# Nanobody swaps against a Campylobacter hemerythrin family protein

The target is a Campylobacter hemerythrin family protein, possibly a single domain of it: MFELAAKVEHIFDKPVHRDEIKALLADFFNYMKYHFDDEEKYMQFIRYPDFERHRQIHKEIIQSMIKIIQNIKTTNDLKEKLYIMVKNGF

The starting nanobody binder, numbered sequentially like the target, is: EVQLVESGGGLVQPGGSLRLSCVGSGRIFRISTMGWYRQAPGQEPEFLARILIEVITEYADSVKGRFTISRDLAKSTVYLQMDYLKPEDTAVYYCNARNYLLRIDAWGQGTQVTVSS

Predicted structure:
Amino acid sequence: MFELAAKVEHIFDKPVHRDEIKALLADFFNYMKYHFDDEEKYMQFIRYPDFERHRQIHKEIIQSMIKIIQNIKTTNDLKEKLYIMVKNGF
Amino acid sequence: EVQLVESGGGLVQPGGSLRLSCVGSGRIFRISTMGWYRQAPGQEPEFLARILIEVITEYADSVKGRFTISRDLAKSTVYLQMDYLKPEDTAVYYCNARNYLLRIDAWGQGTQVTVSS
Repeated sequence: MFELAAKVEHIFDKPVHRDEIKALLADFFNYMKYHFDDEEKYMQFIRYPDFERHRQIHKEIIQSMIKIIQNIKTTNDLKEKLYIMVKNGF
Repeated sequence: EVQLVESGGGLVQPGGSLRLSCVGSGRIFRISTMGWYRQAPGQEPEFLARILIEVITEYADSVKGRFTISRDLAKSTVYLQMDYLKPEDTAVYYCNARNYLLRIDAWGQGTQVTVSS
């Protein structure tokens, strides 16, 4: 989590190509999916009563991530989205 | 600990098609950027295509419109469909799984594609 925040701050300090920012955003979203997978396996293992509701929330978050990447049109959009996610997700 | 195995290479005539496959662990395919690269003798490796997250894809200009990357998570497989092949597409083709935050940077051993009249 803190490693990602440091990476994002370095991006804002440098001119970056849009594909580099987009790739970093994809790494961050795939990192979150990794956490979702681990959490769901644990909840399944203990037969957590709200497992299906929780899994549905994860699916909705993934769909939001896809929309963020699809709708980013400029370098400033990419930097703004990365900054907001670091502040809100961590 | 991640193993990727490419297959589907071979000899094909110009204008022909091939589909490459890359098989690995299913978890890696869900949480990684999956990509295809190629290297011809005496040349630098060349990026071809990748899937960033879910169905979001990017292509090198040199193959856009001819190559298509896809994946089947149930089969733990990433594909590269190659159409309208040219002699200059001759190379060893490599599959890659990458996520720098998870310290994933895995490569297959490669599969030879030869386009010859």

Every structure and binding effect here is computed, and none is measured.

## Candidate 1: p.Arg30Tyr

Problem: Should p.Arg30Tyr, in the binder's CDR1 loop, be considered a gain-of-binding variant?

Solution: No, it is predicted to be neutral, so the starting design remains the running best. Tyrosine keeps arginine's backbone hydrogen bond and packing with target Lys33. It gives up a salt bridge to target Asp37 but removes a positive charge beside Lys33, and these effects may cancel.

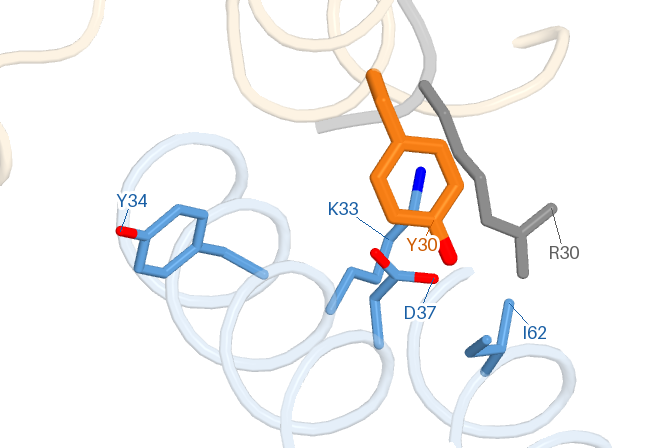
The p.Arg30Tyr swap near Lys33 and Asp37, with the old side chain gray, the new one orange and target residues blue. Only one of the repeated predictions is pictured each time, with dashes for its possible hydrogen bonds; some don't hold up in repeat predictions, and the text doesn't count them.

## Candidate 2: p.Leu101Met

Problem: I'm tempted to drop p.Leu101Met, in CDR3, from the panel. Would that mean missing a better binder?

Solution: No, predicted binding is about the same, so leucine stays. Leucine rests against target Asp27 and Phe28, while flexible methionine reaches Met1, Leu4, Phe28 and Tyr31. Touching more hydrophobic residues brings no evident benefit here.

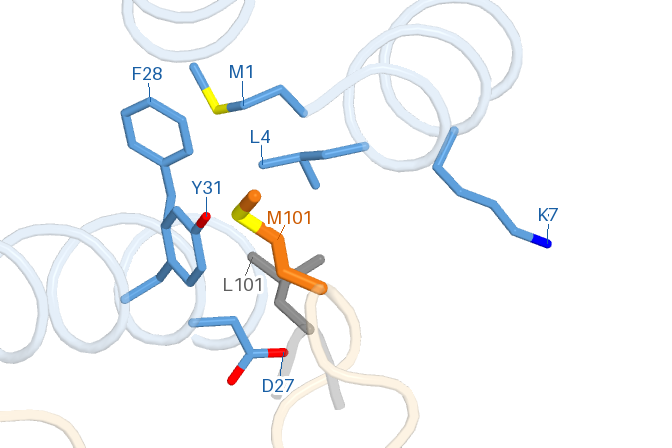
The p.Leu101Met swap with target Met1, Leu4, Phe28 and Tyr31.

## Candidate 3: p.Glu58Phe

Problem: Should p.Glu58Phe, in CDR2, be avoided?

Solution: Yes, predicted binding drops sharply. Glutamate sits near the like-charged target Asp19, yet removing that charge leaves the binder without a reliable placement. A hydrophobic ring may suit this charged patch poorly.

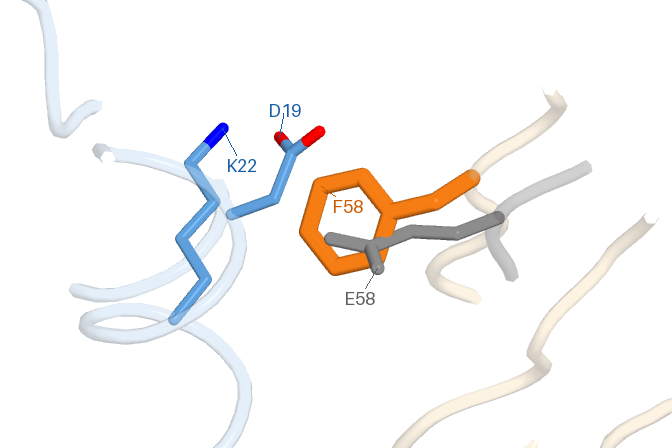
The p.Glu58Phe swap with target Asp19 and Lys22.

## Candidate 4: p.Leu52Gln

Problem: True or false: compared with the running best, p.Leu52Gln in CDR2 changes predicted binding very little.

Solution: False; predicted binding deteriorates. Leucine covers target Ala26 and makes a backbone hydrogen bond to Asn30. With glutamine the pose becomes uncertain, perhaps because a polar amide is a poor partner for alanine's methyl group.

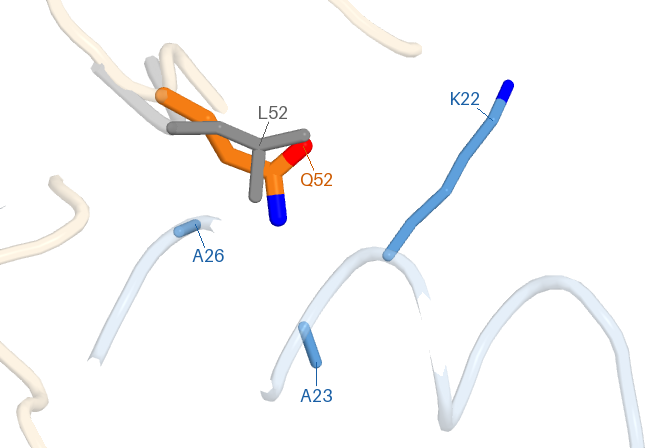
The p.Leu52Gln swap with target Lys22, Ala23 and Ala26.

## Candidate 5: p.Ile56Leu

Problem: Choose one label for p.Ile56Leu in CDR2: beneficial, detrimental, or neutral.

Solution: Neutral, by prediction, so isoleucine stays. Leucine keeps target Ile69 and Gln70 but loses Ile66, while binder Glu54 settles against target Lys33. Either branched hydrophobic shape seems acceptable.

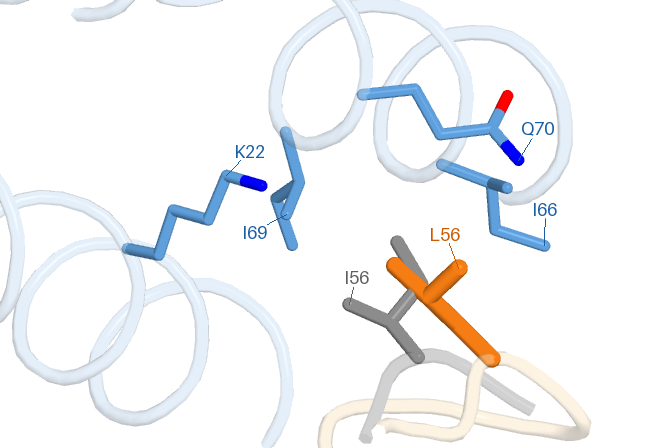
The p.Ile56Leu swap with target Ile66, Ile69 and Gln70.

## Candidate 6: p.Leu52Arg

Problem: Does p.Leu52Arg in CDR2 count as a gain-of-binding variant?

Solution: No, it is predicted to lose heavily. Leucine's contact with target Ala26 gives way to an unresolved pose. Together with the glutamine result, this suggests a need for a nonpolar side chain, and nearby target Lys22 may also repel arginine.

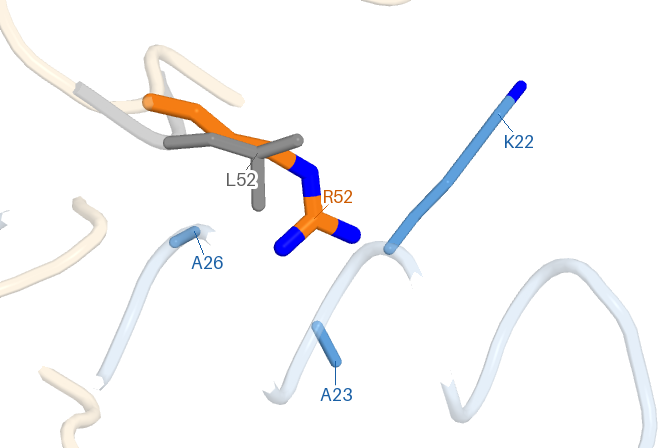
The p.Leu52Arg swap with target Lys22, Ala23 and Ala26.

## Candidate 7: p.Asn99Trp

Problem: Would dropping p.Asn99Trp, in CDR3, mean missing a better binder?

Solution: No, drop it; predicted binding declines. Asparagine lies against target Asp27 and hydrogen-bonds to its backbone. Tryptophan yields no trustworthy pose, plausibly because its large ring cannot fit that close polar contact.

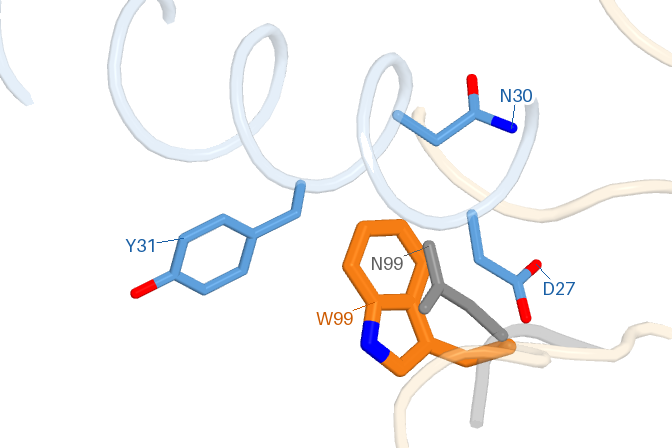
The p.Asn99Trp variant laid onto the earlier design's pose, with target Asp27, Asn30 and Tyr31.

## Candidate 8: p.Ile53Leu

Problem: Should p.Ile53Leu, in CDR2, be avoided?

Solution: No, it boosts predicted binding and becomes the running best. Both side chains meet target Phe29 and Ile69, but leucine trades Lys33 and Met65 for Ala26 and Ile66. Its different branching may fit this hydrophobic helical surface better.

The loop's other contacts change too. Binder Arg50 gains a hydrogen bond to the target Asp19 backbone, and binder Val55 reaches target Ile66. Meanwhile, binder Leu52 loses its hydrogen bond, and binder Glu54 leaves target Ile62 and Ile66.

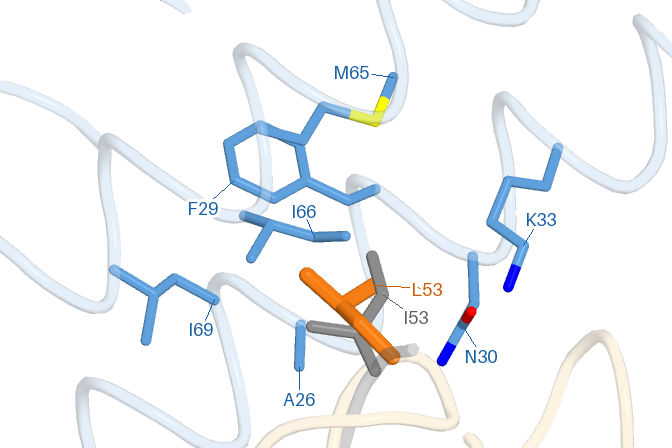
The p.Ile53Leu swap with target Ala26, Phe29, Ile66 and Ile69.

## Candidate 9: p.Leu53Ile, p.Glu54Asp and p.Ile56Leu

Problem: True or false: together, the CDR2 swaps p.Leu53Ile, p.Glu54Asp and p.Ile56Leu change predicted binding very little.

Solution: False; predicted binding deteriorates. Binder Asp54 preserves the salt bridge to target Lys33. However, binder Ile53 loses target Ala26 and Ile69 while gaining Met65, and binder Leu56 loses target Ile66. Undoing the previous gain is a plausible cause, though this candidate cannot separate the swaps.

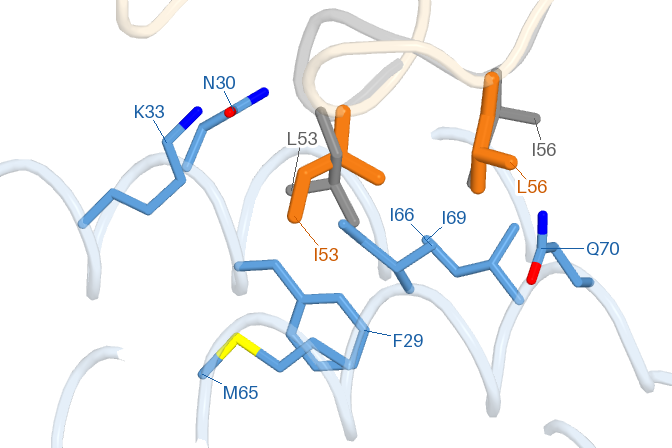
The p.Leu53Ile and p.Ile56Leu swaps with target Phe29, Met65, Ile66 and Ile69.

## Candidate 10: p.Arg50Tyr

Problem: Is p.Arg50Tyr in CDR2 beneficial, detrimental, or neutral?

Solution: Detrimental, by prediction. Arginine's hydrogen bond to the target Asp19 backbone disappears, and tyrosine finds no lasting partner. Although binder Glu58 now meets target Lys22, binder Leu53 loses target Ile69 and binder Leu101 loses target Phe28, suggesting a looser fit overall.

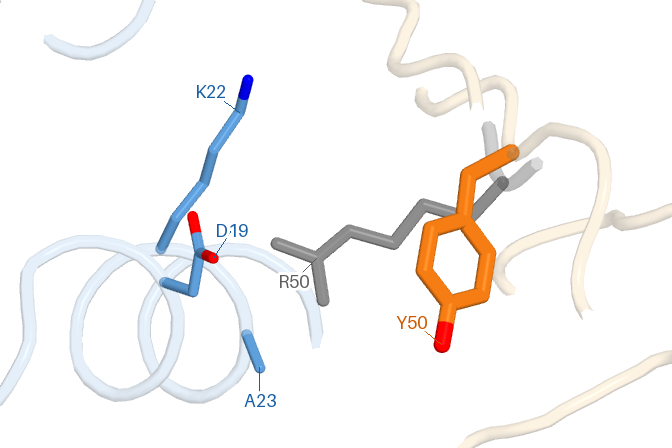
The p.Arg50Tyr swap with target Asp19, Lys22 and Ala23.

## Candidate 11: p.Met34Leu, p.Leu53Ile and p.Leu102Arg

Problem: Do p.Met34Leu, p.Leu53Ile and p.Leu102Arg, one in each CDR, make a gain-of-binding variant?

Solution: No, the combination loses predicted binding. Binder position 34 has no persistent target contact either way. Binder Ile53 retains only target Phe29, and binder Arg102 keeps target Tyr31 but loses Tyr34. Despite some new contacts elsewhere, binder Arg27 loses its salt bridge to target Asp38. Thinner hydrophobic packing may be responsible, but no single swap can be blamed.

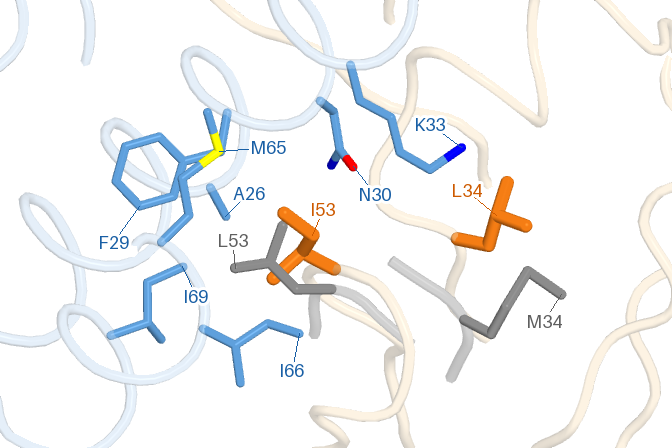
The p.Leu53Ile and p.Met34Leu swaps with target Ala26, Phe29, Ile66 and Ile69.

## Candidate 12: p.Tyr100Leu

Problem: I'm tempted to drop p.Tyr100Leu, in CDR3. Would I miss a better binder?

Solution: No, it is expected to bind about the same, so tyrosine stays. Contact with target Lys7 goes, but the backbone hydrogen bond to target Asp27 survives. The ring seems dispensable in this design.

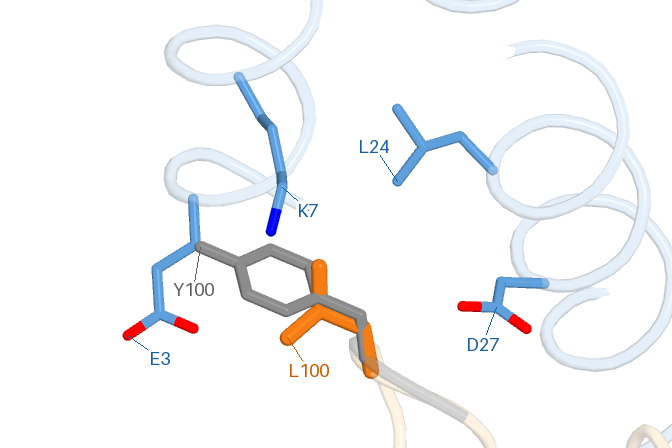
The p.Tyr100Leu swap with target Lys7, Leu24 and Asp27.

## Candidate 13: p.Thr33Ser, p.Asn99Ser and p.Leu102Arg

Problem: Should p.Thr33Ser in CDR1, combined with p.Asn99Ser and p.Leu102Arg in CDR3, be avoided?

Solution: Yes, predicted binding falls steeply, and no dependable pose emerges. Binder Thr33 only grazes the target, but Asn99 holds the target Asp27 backbone and Leu102 covers target Tyr31 and Tyr34. Shortening the asparagine while putting a charge against those rings may weaken two footholds at once.

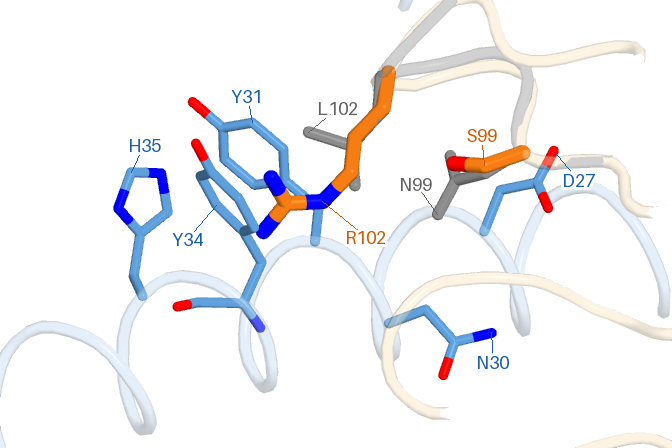
The p.Asn99Ser and p.Leu102Arg swaps laid onto the earlier design's pose, with target Asp27, Tyr31 and Tyr34.

## Candidate 14: p.Arg50Lys, p.Arg98Ser and p.Tyr100Phe

Problem: True or false: p.Arg50Lys in CDR2, with p.Arg98Ser and p.Tyr100Phe in CDR3, changes predicted binding very little.

Solution: False; predicted binding deteriorates. Binder Phe100 keeps tyrosine's contacts, and Ser98, like the arginine before it, just brushes target Asp27. Binder Lys50 loses the bond to target Asp19 and only skims Ala23. That is the clearest contact change, but losing Arg98's charge near an acidic residue could also matter.

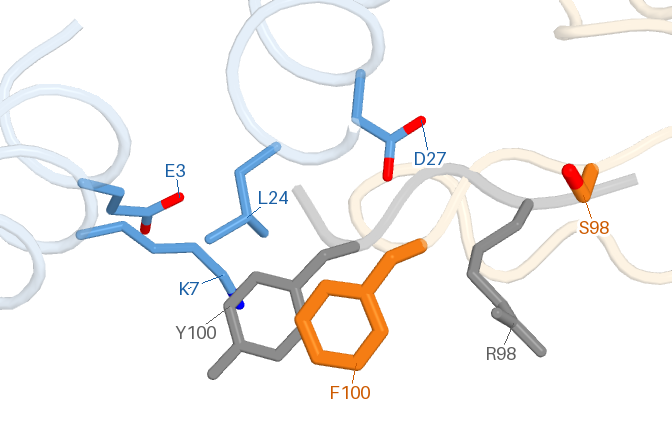
The p.Tyr100Phe and p.Arg98Ser swaps with target Lys7, Leu24 and Asp27.

## Candidate 15: p.Arg50Trp

Problem: Choose one label for p.Arg50Trp in CDR2: beneficial, detrimental, or neutral.

Solution: Detrimental, in the prediction. Tryptophan leans on target Ala23 but forfeits the hydrogen bond to Asp19. As with tyrosine, a ring seems a poor substitute for arginine's long polar reach.

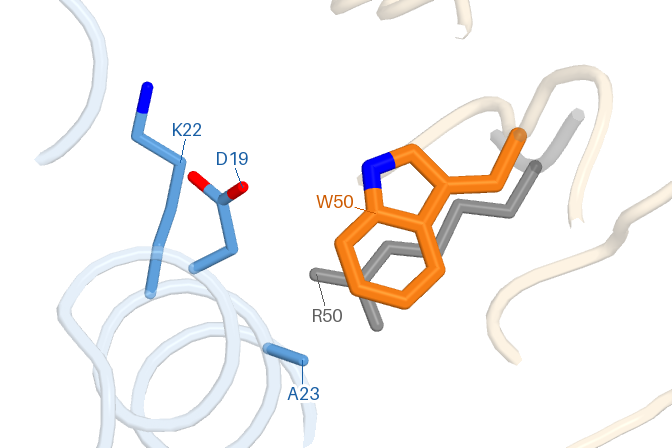
The p.Arg50Trp swap with target Asp19, Lys22 and Ala23.

## Candidate 16: p.Thr33Ile

Problem: Should p.Thr33Ile, in CDR1, be considered a gain-of-binding variant?

Solution: Yes, it gains predicted binding and joins Leu53 in the running best. Threonine hardly reaches target Ala26, Asp27 and Asn30, whereas isoleucine sits against Ala23 and Ala26. These small alanines probably leave room that a larger nonpolar group can fill. Binder Leu52 also reaches target Ala23 and regains its bond to Asn30. Binder Glu54 returns to target Ile62, while binder Val55 lets go of Ile66.

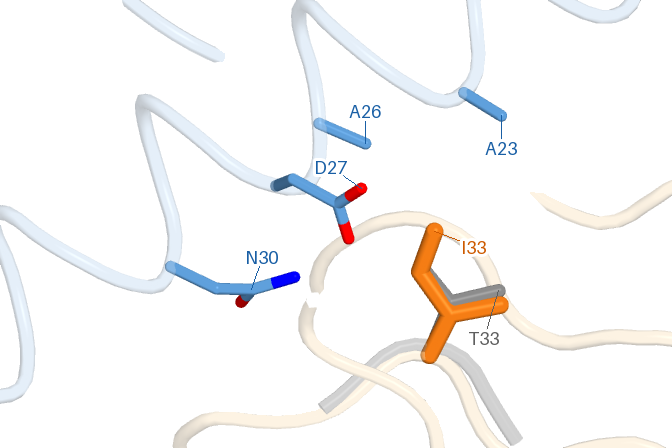
The p.Thr33Ile swap with target Ala23, Ala26, Asp27 and Asn30.

## Candidate 17: p.Arg30His

Problem: Would dropping p.Arg30His, in CDR1, cost us a better binder?

Solution: No, drop it; predicted binding declines sharply. The binder shifts, and histidine abandons target Lys33 and Asp37, merely grazing Asn30. Binder Ser32 gains contacts, but Ile31 loses target Tyr34 and Ile33 loses target Ala26. Tyrosine gives up the same salt bridge without a penalty in candidate 1, so the lost hold on target Lys33 and the shifted pose are likelier explanations.

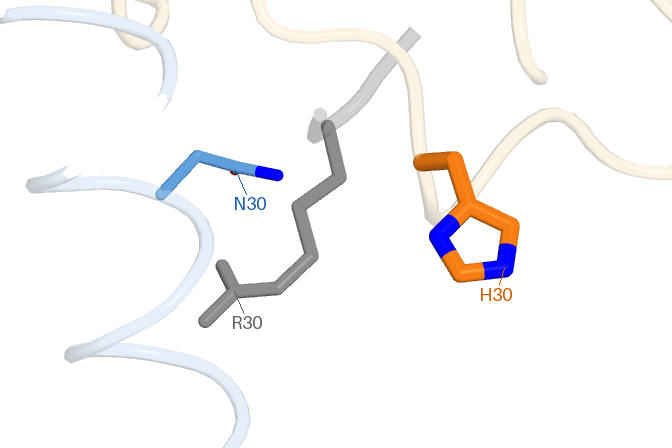
The p.Arg30His swap with target Asn30, the old binder laid onto the new pose.

## Candidate 18: p.Phe29Leu, p.Arg30Tyr and p.Leu101Tyr

Problem: Should p.Phe29Leu and p.Arg30Tyr in CDR1, combined with p.Leu101Tyr in CDR3, be avoided?

Solution: No, they boost predicted binding, and all three enter the running best. Binder position 29 has no stable target contact before or after, and Tyr30 keeps hold of target Lys33. Binder Tyr101 retains target Asp27, Phe28 and Tyr31, exchanges Leu4 for Lys7, and hydrogen-bonds to His10.

A ring with a polar tip plausibly suits this mixed surface, but the credit belongs to the combination. Elsewhere, binder Tyr100 gains packing with target His10 and Asp27, and binder Leu53 with target Lys33. Binder Arg50 loses its bond to target Asp19, so that bond appears dispensable here.

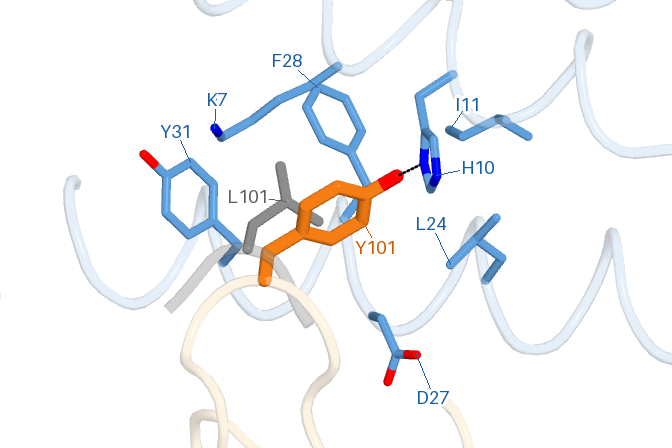
The p.Leu101Tyr swap with target Lys7, His10, Phe28 and Tyr31.

## Candidate 19: p.Arg27Val, p.Ile33Tyr and p.Ile56Trp

Problem: True or false: p.Arg27Val and p.Ile33Tyr in CDR1, with p.Ile56Trp in CDR2, change predicted binding very little.

Solution: False; predicted binding deteriorates severely, leaving no credible pose. Valine cannot replace arginine's salt bridges to target Asp37 and Asp38. The two large rings may also crowd the places where isoleucines meet target Ala23 and Ala26, and Ile66, Ile69 and Gln70. Their separate effects are unknown.

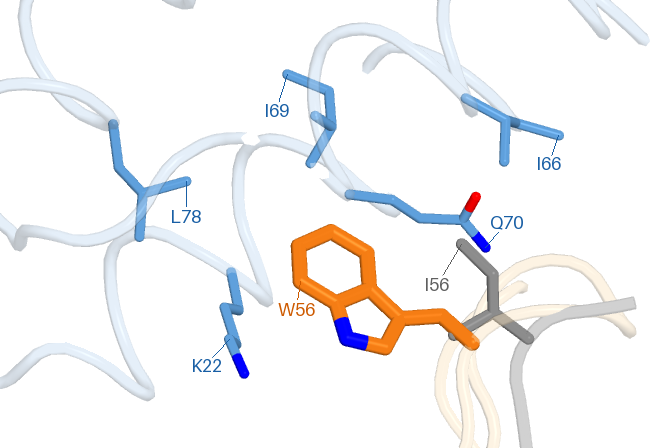
The p.Ile56Trp swap with target Ile66, Ile69 and Gln70.

## What this target wants

Candidate 18 is the overall best, carrying p.Phe29Leu, p.Arg30Tyr, p.Thr33Ile, p.Ile53Leu and p.Leu101Tyr. It is predicted to bind far better than the start, with moderate confidence in its interface.

Its sequence is: EVQLVESGGGLVQPGGSLRLSCVGSGRILYISIMGWYRQAPGQEPEFLARILLEVITEYADSVKGRFTISRDLAKSTVYLQMDYLKPEDTAVYYCNARNYYLRIDAWGQGTQVTVSS

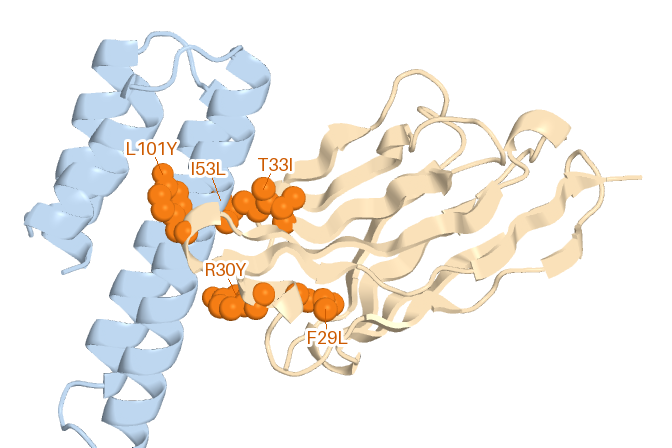
The final complex, with the target pale blue, the binder pale orange and side chains that differ from the start as orange spheres.

The predictions favor branched hydrophobic side chains against the target's helices. Binder Ile33 and Leu52 cover target Ala23 and Ala26, while binder Leu53 and Ile56 cover the patch formed by target Phe29, Met65, Ile66 and Ile69. In CDR3, the favored design has Asn99 bonding to the target Asp27 backbone, Tyr101 spanning target His10 and Phe28, and Leu102 against target Tyr31 and Tyr34.

Complementary charges complete the modelled interface: binder Arg27 pairs with target Asp37 and Asp38, binder Glu54 with target Lys33, binder Glu58 with target Lys22, and binder Arg98 with target Asp27. Binder position 30 accepts arginine or tyrosine, both of which hold target Lys33.

On the binder, the predictions favor keeping Arg50 and avoiding polar or charged side chains at 52, histidine at 30, and the bulky rings tried at 50, 58 and 99.